# Reshaping a minibinder for a DUF1934 domain-containing protein

The starting design is a 63-residue helical minibinder that lies across the strands of its target, a DUF1934 domain-containing protein from Bacillaceae.

Target: MNGHEAGIPVRLMMETVIENGQQRDVHKATAPGIIYRKKDATFLKYTEVIEEAGSVNNVIKITNEGIVILRGGSVSMRQKFLIGQTTEGMYDTPYGQLWMETTTHKMNFRYNQQRNEGDLLLRYNLVLQGEDTGTFTIKMNFQEA

Starting design: MRRRFDDDDFELGDLDSEAWFERRFGRRRYRRFLESRRNPKLFSKIAKENGLTRREAVKKLFA

The two are predicted to dock like this:
Amino acid sequence: MNGHEAGIPVRLMMETVIENGQQRDVHKATAPGIIYRKKDATFLKYTEVIEEAGSVNNVIKITNEGIVILRGGSVSMRQKFLIGQTTEGMYDTPYGQLWMETTTHKMNFRYNQQRNEGDLLLRYNLVLQGEDTGTFTIKMNFQEA
Amino acid sequence: MRRRFDDDDFELGDLDSEAWFERRFGRRRYRRFLESRRNPKLFSKIAKENGLTRREAVKKLFA
């Protein structure tokens, strides 16, 4: 067996930049998380609290083919990332159900398994219900807790 | 009550996004999703009902 089936605790540092025209929004967060490998994928899990929406768990599956993010708890979301492609998703929120189109511009994942640290970079355009909401850049850095 | 996910939810590996959503939400709810998917006023309506601009709503949902 070449992979760990038990999760390794990590500290996550996350930054989301949303750019739409001349508007730019930056959100930074830290959270404890767990990283592990299963088959040919790396999984990164963490929980966040969204004001008024409650607790949301995130599970990120990273493969050579692409990335899929599931968000569950007070919401239900599946978002798929394939470089250079537009993919479809849905976001079921307390406010309503939203159709998503994600066009992935950049996707990079680095994981040093000996040090249990690395980073994830995603850049994509997001269309919600046919409305272009801008370009998102997500950077995550993780290191063994 | 929304379901919390784990890595088992990815192991529906032969399902595409549409099949995954149909199983998660059921056929009727999924068809309503499909019928509404090109209604841009729906997102604006959701933001307005919660006292938010579209920009604020995007941040709440994705940041």

The binder's first helix rests near target F43 and V59, its middle helices cover target M90 and Y95, and its last helix reaches target Y91 and F136. All structures and binding outcomes here are computed, not measured. Mutations always refer to the binder.

## 1. W20->E

Should we expect W20->E to boost binding? No, a decline is predicted. In helix 2, the tryptophan lies against target L70 and R78, while glutamate finds no lasting partner. A broad ring seems to serve better here than a negative charge, even near an arginine. W20 stays.

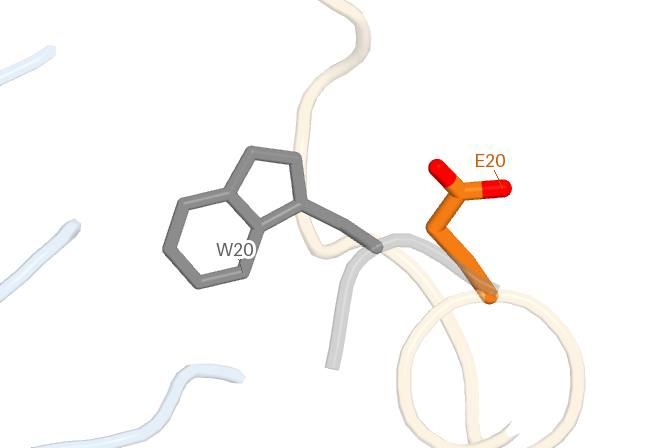
W20->E, with the old binder laid onto the new pose, the old side chain gray and the new one orange; target residues, otherwise blue, are too distant to draw. Dashes in these pictures mark polar contacts in a single prediction; only those that persist from model to model count as bonds in the text.

## 2. L42->S

Does the L42->S variant lose affinity? No, it gains predicted affinity and becomes the best design so far. The loop leucine leans on target Q129, whereas serine only grazes target Q129 and E131. However, the backbones of binder K41 and F43 gain hydrogen bonds to those residues, and binder R37 gains a salt bridge to target E88. The polar replacement may let the loop settle better, outweighing contacts lost by binder S17 and F33.

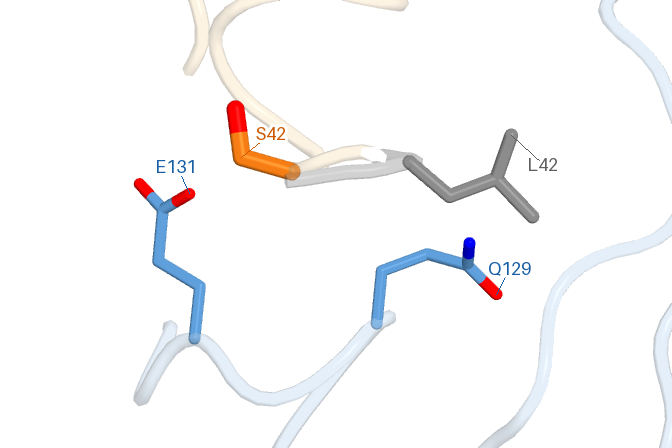
L42->S beside target Q129 and E131, with the old binder overlaid.

## 3. R2->G and L52->M

Do R2->G and L52->M leave binding intact? Yes, predicted binding is essentially untouched. Position 2 trades contact with target S74 for a backbone hydrogen bond to target G73, and methionine meets target Y95 as leucine does. Neither mutation is kept.

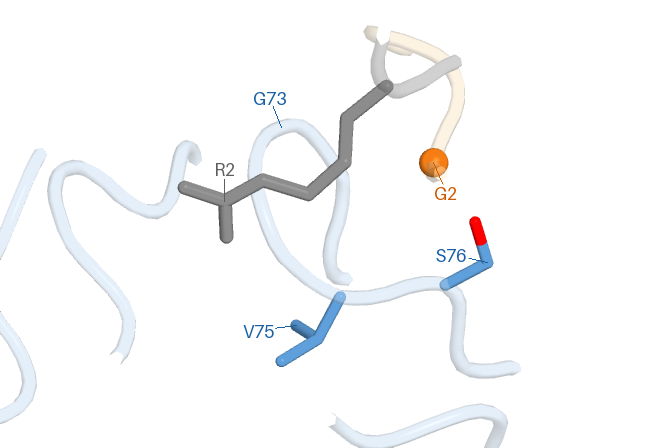
R2->G near target G73, V75 and S76, with the old binder overlaid.

## 4. G13->L and F25->L

Were the binder to carry G13->L and F25->L, how would it fare? It is predicted to beat the best design so far, and both mutations carry forward.

Glycine 13 in helix 1 has no steady partner. Leucine reaches target F43, V59, K61, V68 and L70, a largely hydrophobic patch that suits a nonpolar side chain. Position 25 keeps target M90 and exchanges target S76 for Q97. The pose also shifts, and binder R3 and F5 form backbone hydrogen bonds to target G7 and E5. Covering the patch is a plausible cause of the gain, though this step does not separate the two mutations.

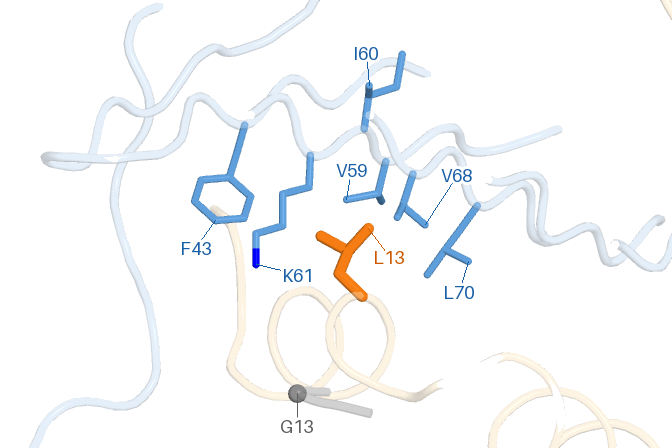
G13->L among target F43, V59, K61, V68 and L70, with the old binder overlaid.

## 5. L52->F

How should L52->F rank against the best design so far? Level with it in predicted binding. Either side chain rests on target Y95, and with the larger ring present, binder I46 loses its own contact there. L52 stays.

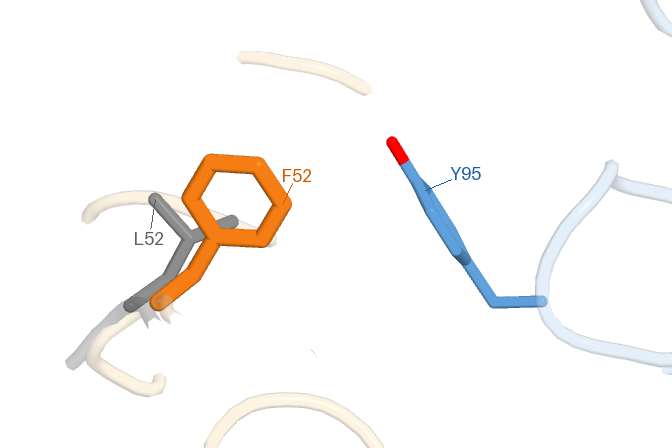
L52->F beside target Y95.

## 6. R29->Q

Should we expect R29->Q to boost binding? No, expect no real change. Arginine and glutamine both just brush target Q97 from helix 3, so the charge appears to contribute little. R29 stays.

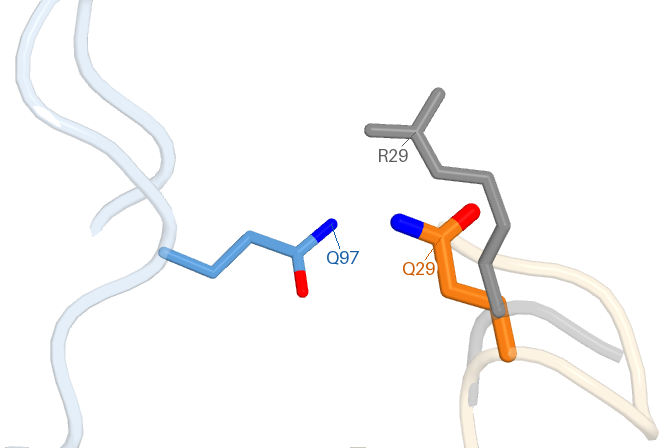
R29->Q near target Q97.

## 7. D6->F

Does the D6->F variant lose affinity? Yes, predicted affinity is lost. Aspartate only skims target G3 and H4, while phenylalanine settles against target K45 and V59. Meanwhile, the backbone bonds from binder R3 and F5 disappear, as does binder M1's contact with target G33. The new packing seems to come at the expense of the surrounding loop, and the mutation is dropped.

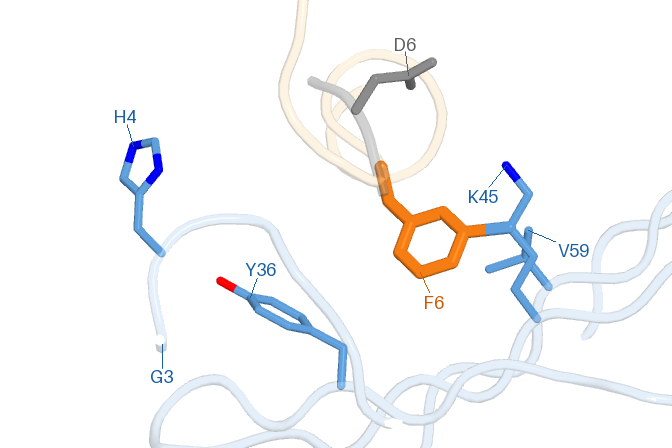
D6->F with target G3, H4, Y36, K45 and V59.

## 8. P40->S and L61->N

Do P40->S and L61->N leave binding intact? No, they severely impair predicted binding. Serine gives up proline's contact with target W99. Asparagine stays against target Y91 and Y95 but loses leucine's contact with target T93 and its backbone bond to target R71. A polar amide probably suits these aromatic surroundings poorly, although either mutation could drive the loss. Both are dropped.

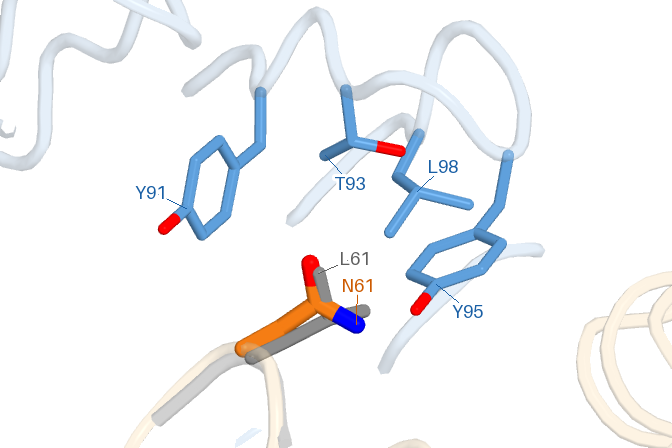
L61->N among target Y91, T93, Y95 and L98.

## 9. W20->E and F21->Q

Were the binder to carry W20->E and F21->Q, how would it fare? Far worse than the best design so far, by prediction. The tryptophan spans target L70, S76, M77 and R78, and the phenylalanine covers target G89 and M90. Neither polar replacement holds a contact, and the pose shifts. A new salt bridge from binder E22 to target R78 apparently cannot make up for the rings, so both stay.

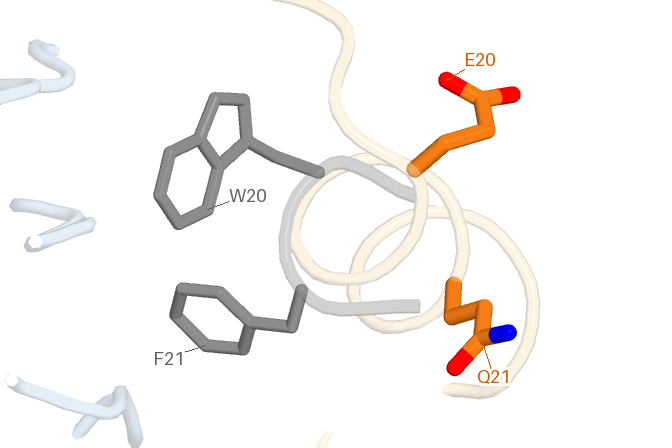
W20->E and F21->Q, with the old binder overlaid and no target residue near enough to draw.

## 10. F21->K and I46->S

How should the variant with F21->K and I46->S rank? Far below the best design so far in predicted binding. Lysine keeps target M90 and pairs with target E88, but leaves target G89. Serine loses isoleucine's contacts with target Y95 and Q129. The added salt bridge seems a poor trade for nonpolar packing at the two sites. Neither mutation is kept.

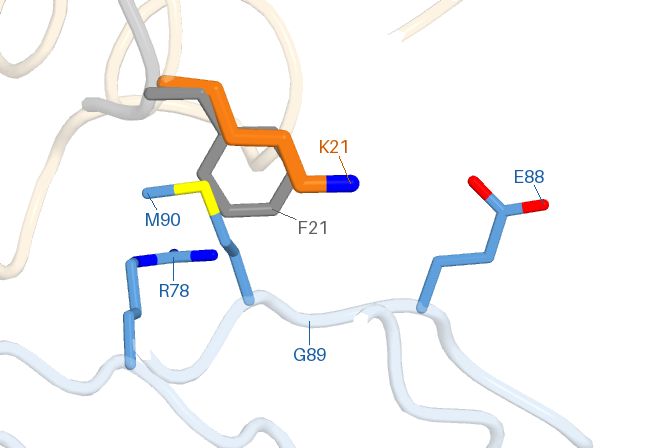
F21->K with target R78, E88, G89 and M90.

## 11. K59->H

Should we expect K59->H to boost binding? No, expect about the same. Histidine loses lysine's salt bridge to target D25, and binder R54 parts from target E131. These charge pairs seem to add little, perhaps because water competes for them. K59 stays.

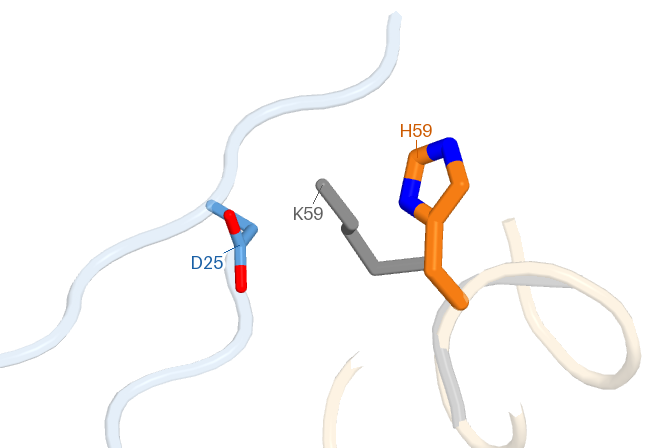
K59->H near target D25.

## 12. S42->K

Does the S42->K variant lose affinity? No, predicted affinity is preserved. Both residues lightly touch target Q129 and E131, and losing binder R3's backbone bond to target G7 has no evident cost. Position 42 appears to accept long or short polar side chains. Serine stays.

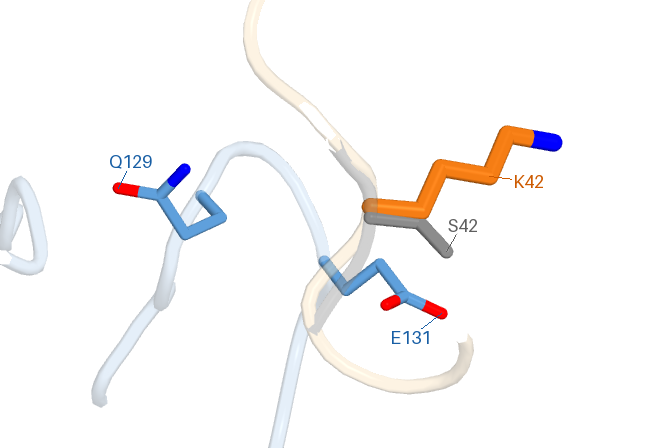
S42->K beside target Q129 and E131.

## 13. K59->A

Does K59->A leave binding intact? Yes, modelled binding is essentially unchanged. Alanine gives up the salt bridge to target D25 and only grazes target H27, while binder K60 switches from target E52 to E51. The bridge from position 59 again looks dispensable, but without a gain, K59 stays.

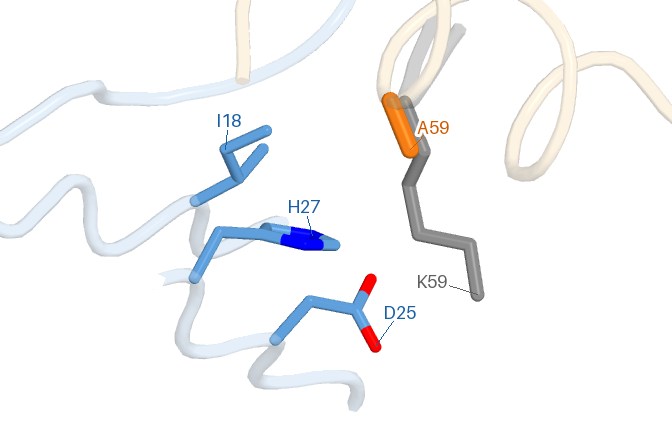
K59->A with target I18, D25 and H27.

## 14. F5->D and R37->K

Were the binder to carry F5->D and R37->K, how would it fare? It is predicted to do worse than the best design so far. Phenylalanine nestles among target I34, Y36, F43, L44, K45 and V59, with a backbone bond to target E5. Aspartate keeps none of this, and neighbouring contacts also lapse. Lysine preserves arginine's contacts with target E88 and W99, so position 5 is the likelier cause, though it is not tested alone. Both mutations are dropped.

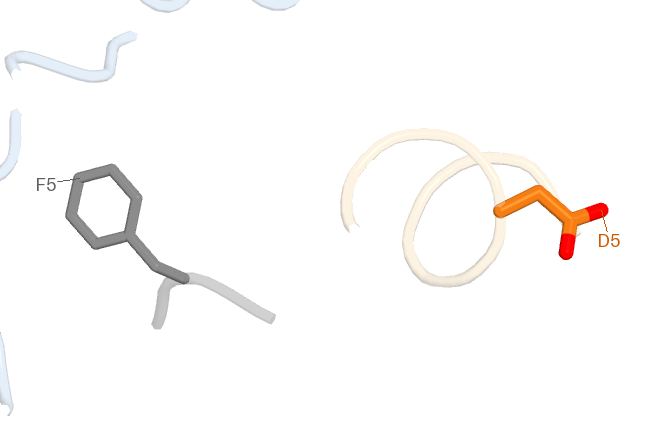
F5->D, with the old binder overlaid and no target residue near enough to draw.

## 15. L25->F and N50->E

How should the variant with L25->F and N50->E rank? Above the best design so far in predicted binding, so both mutations carry forward. Leucine touches target M90 and Q97, while the restored phenylalanine spreads across target S76, M90 and D92. Glutamate rests on target Y95 as asparagine does, and binder S42 gains a hydrogen bond to target E131. The broader ring may help, but its share cannot be separated from the glutamate's.

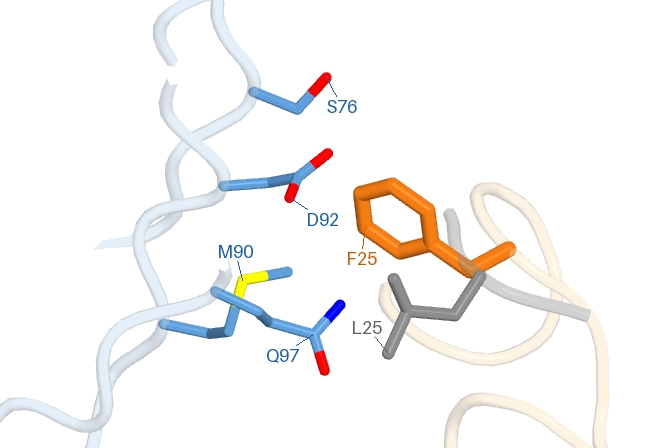
L25->F with target S76, M90, D92 and Q97.

## 16. F21->R and L61->I

Should we expect F21->R and L61->I to boost binding? No, expect a steep decline. Arginine keeps target M90 but loses target Q97, and binder W20 slips off target M90. Isoleucine retains all of leucine's partners. A charge may disturb the aromatic face of helix 2, though isoleucine's different branching could also matter. Neither is kept.

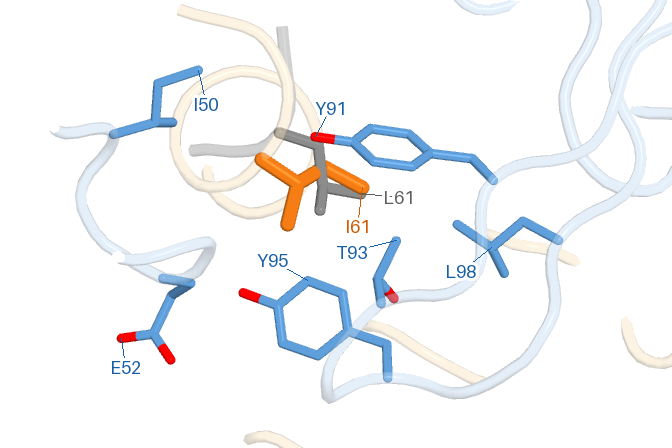
L61->I among target Y91, T93, Y95 and L98.

## 17. L12->F

Does the L12->F variant lose affinity? Yes, the predicted loss is large. Leucine only brushes target L70, and phenylalanine only brushes target L70 and R78, which explains little. Elsewhere, binder F5 loses target E5 and I34 and meets target N57, L70 and G72, while binder R4 loses its backbone bond to target K45. The extra bulk may act indirectly by displacing this loop. L12 stays.

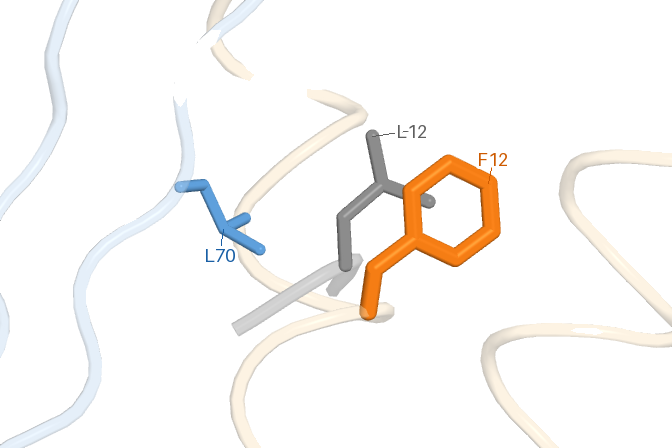
L12->F near target L70.

## 18. K59->R

Does K59->R leave binding intact? Yes, computed binding hardly changes. Despite its positive charge, arginine only skims target D25, where lysine forms a salt bridge, and binder K60 gains contacts with target E51 and E52. The position again appears tolerant, and K59 stays.

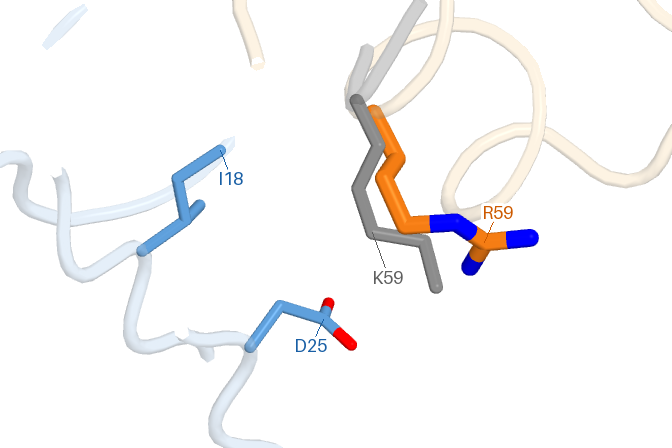
K59->R near target I18 and D25.

## 19. R37->I and F62->N

Were the binder to carry R37->I and F62->N, how would it fare? Far worse than the best design so far, according to the prediction. Isoleucine keeps target W99 but cannot form arginine's salt bridge to target E88. Phenylalanine sits among target Y91, M100, L126, L128 and F136, whereas asparagine reaches only target I18 and F136. Vacating that hydrophobic cluster is probably costly, and the lost bridge may add to it. Both mutations are dropped.

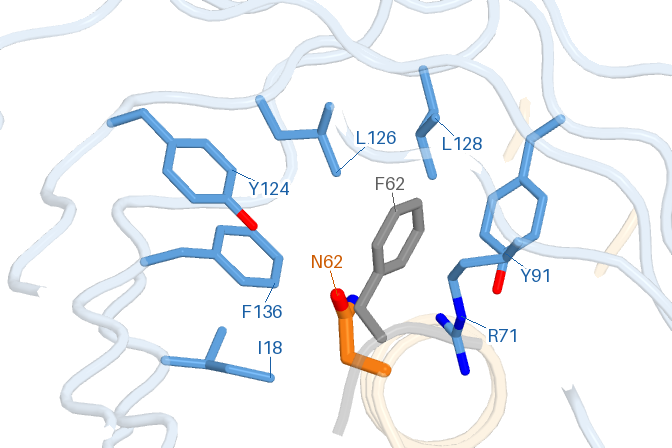
F62->N with target I18, Y91, L126, L128 and F136.

## What this target wants

The overall best design carries G13->L, L42->S and N50->E, with position 25 back at phenylalanine. It is predicted to bind far better than the start, and its interface is modelled with confidence.

Final design: MRRRFDDDDFELLDLDSEAWFERRFGRRRYRRFLESRRNPKSFSKIAKEEGLTRREAVKKLFA

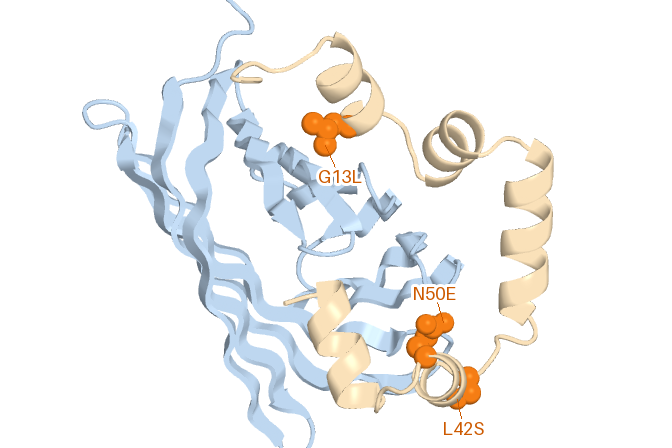
The final complex, with the target pale blue, the binder pale orange and the side chains that differ from the start as orange spheres.

The predictions favor nonpolar side chains spread along the target's strands. Binder F5 and L13 cover the patch around target F43 and V59. The aromatic binder residues W20, F21 and F25 surround target M90, and binder L61 and F62 fit around target Y91. Of these, only W20 is tested alone, so the others rest on paired mutations and their contacts.

At the edges, the predictions favor a polar residue at binder position 42 and accept glutamate at 50. Binder positions 29, 52 and 59 tolerate the replacements tried without benefiting from them.

The predictions argue against trading the central nonpolar residues for polar or charged ones, even when a salt bridge results. They also disfavor phenylalanine at binder positions 6 and 12, where it appears to cost the N-terminal loop its backbone hydrogen bonds to the target.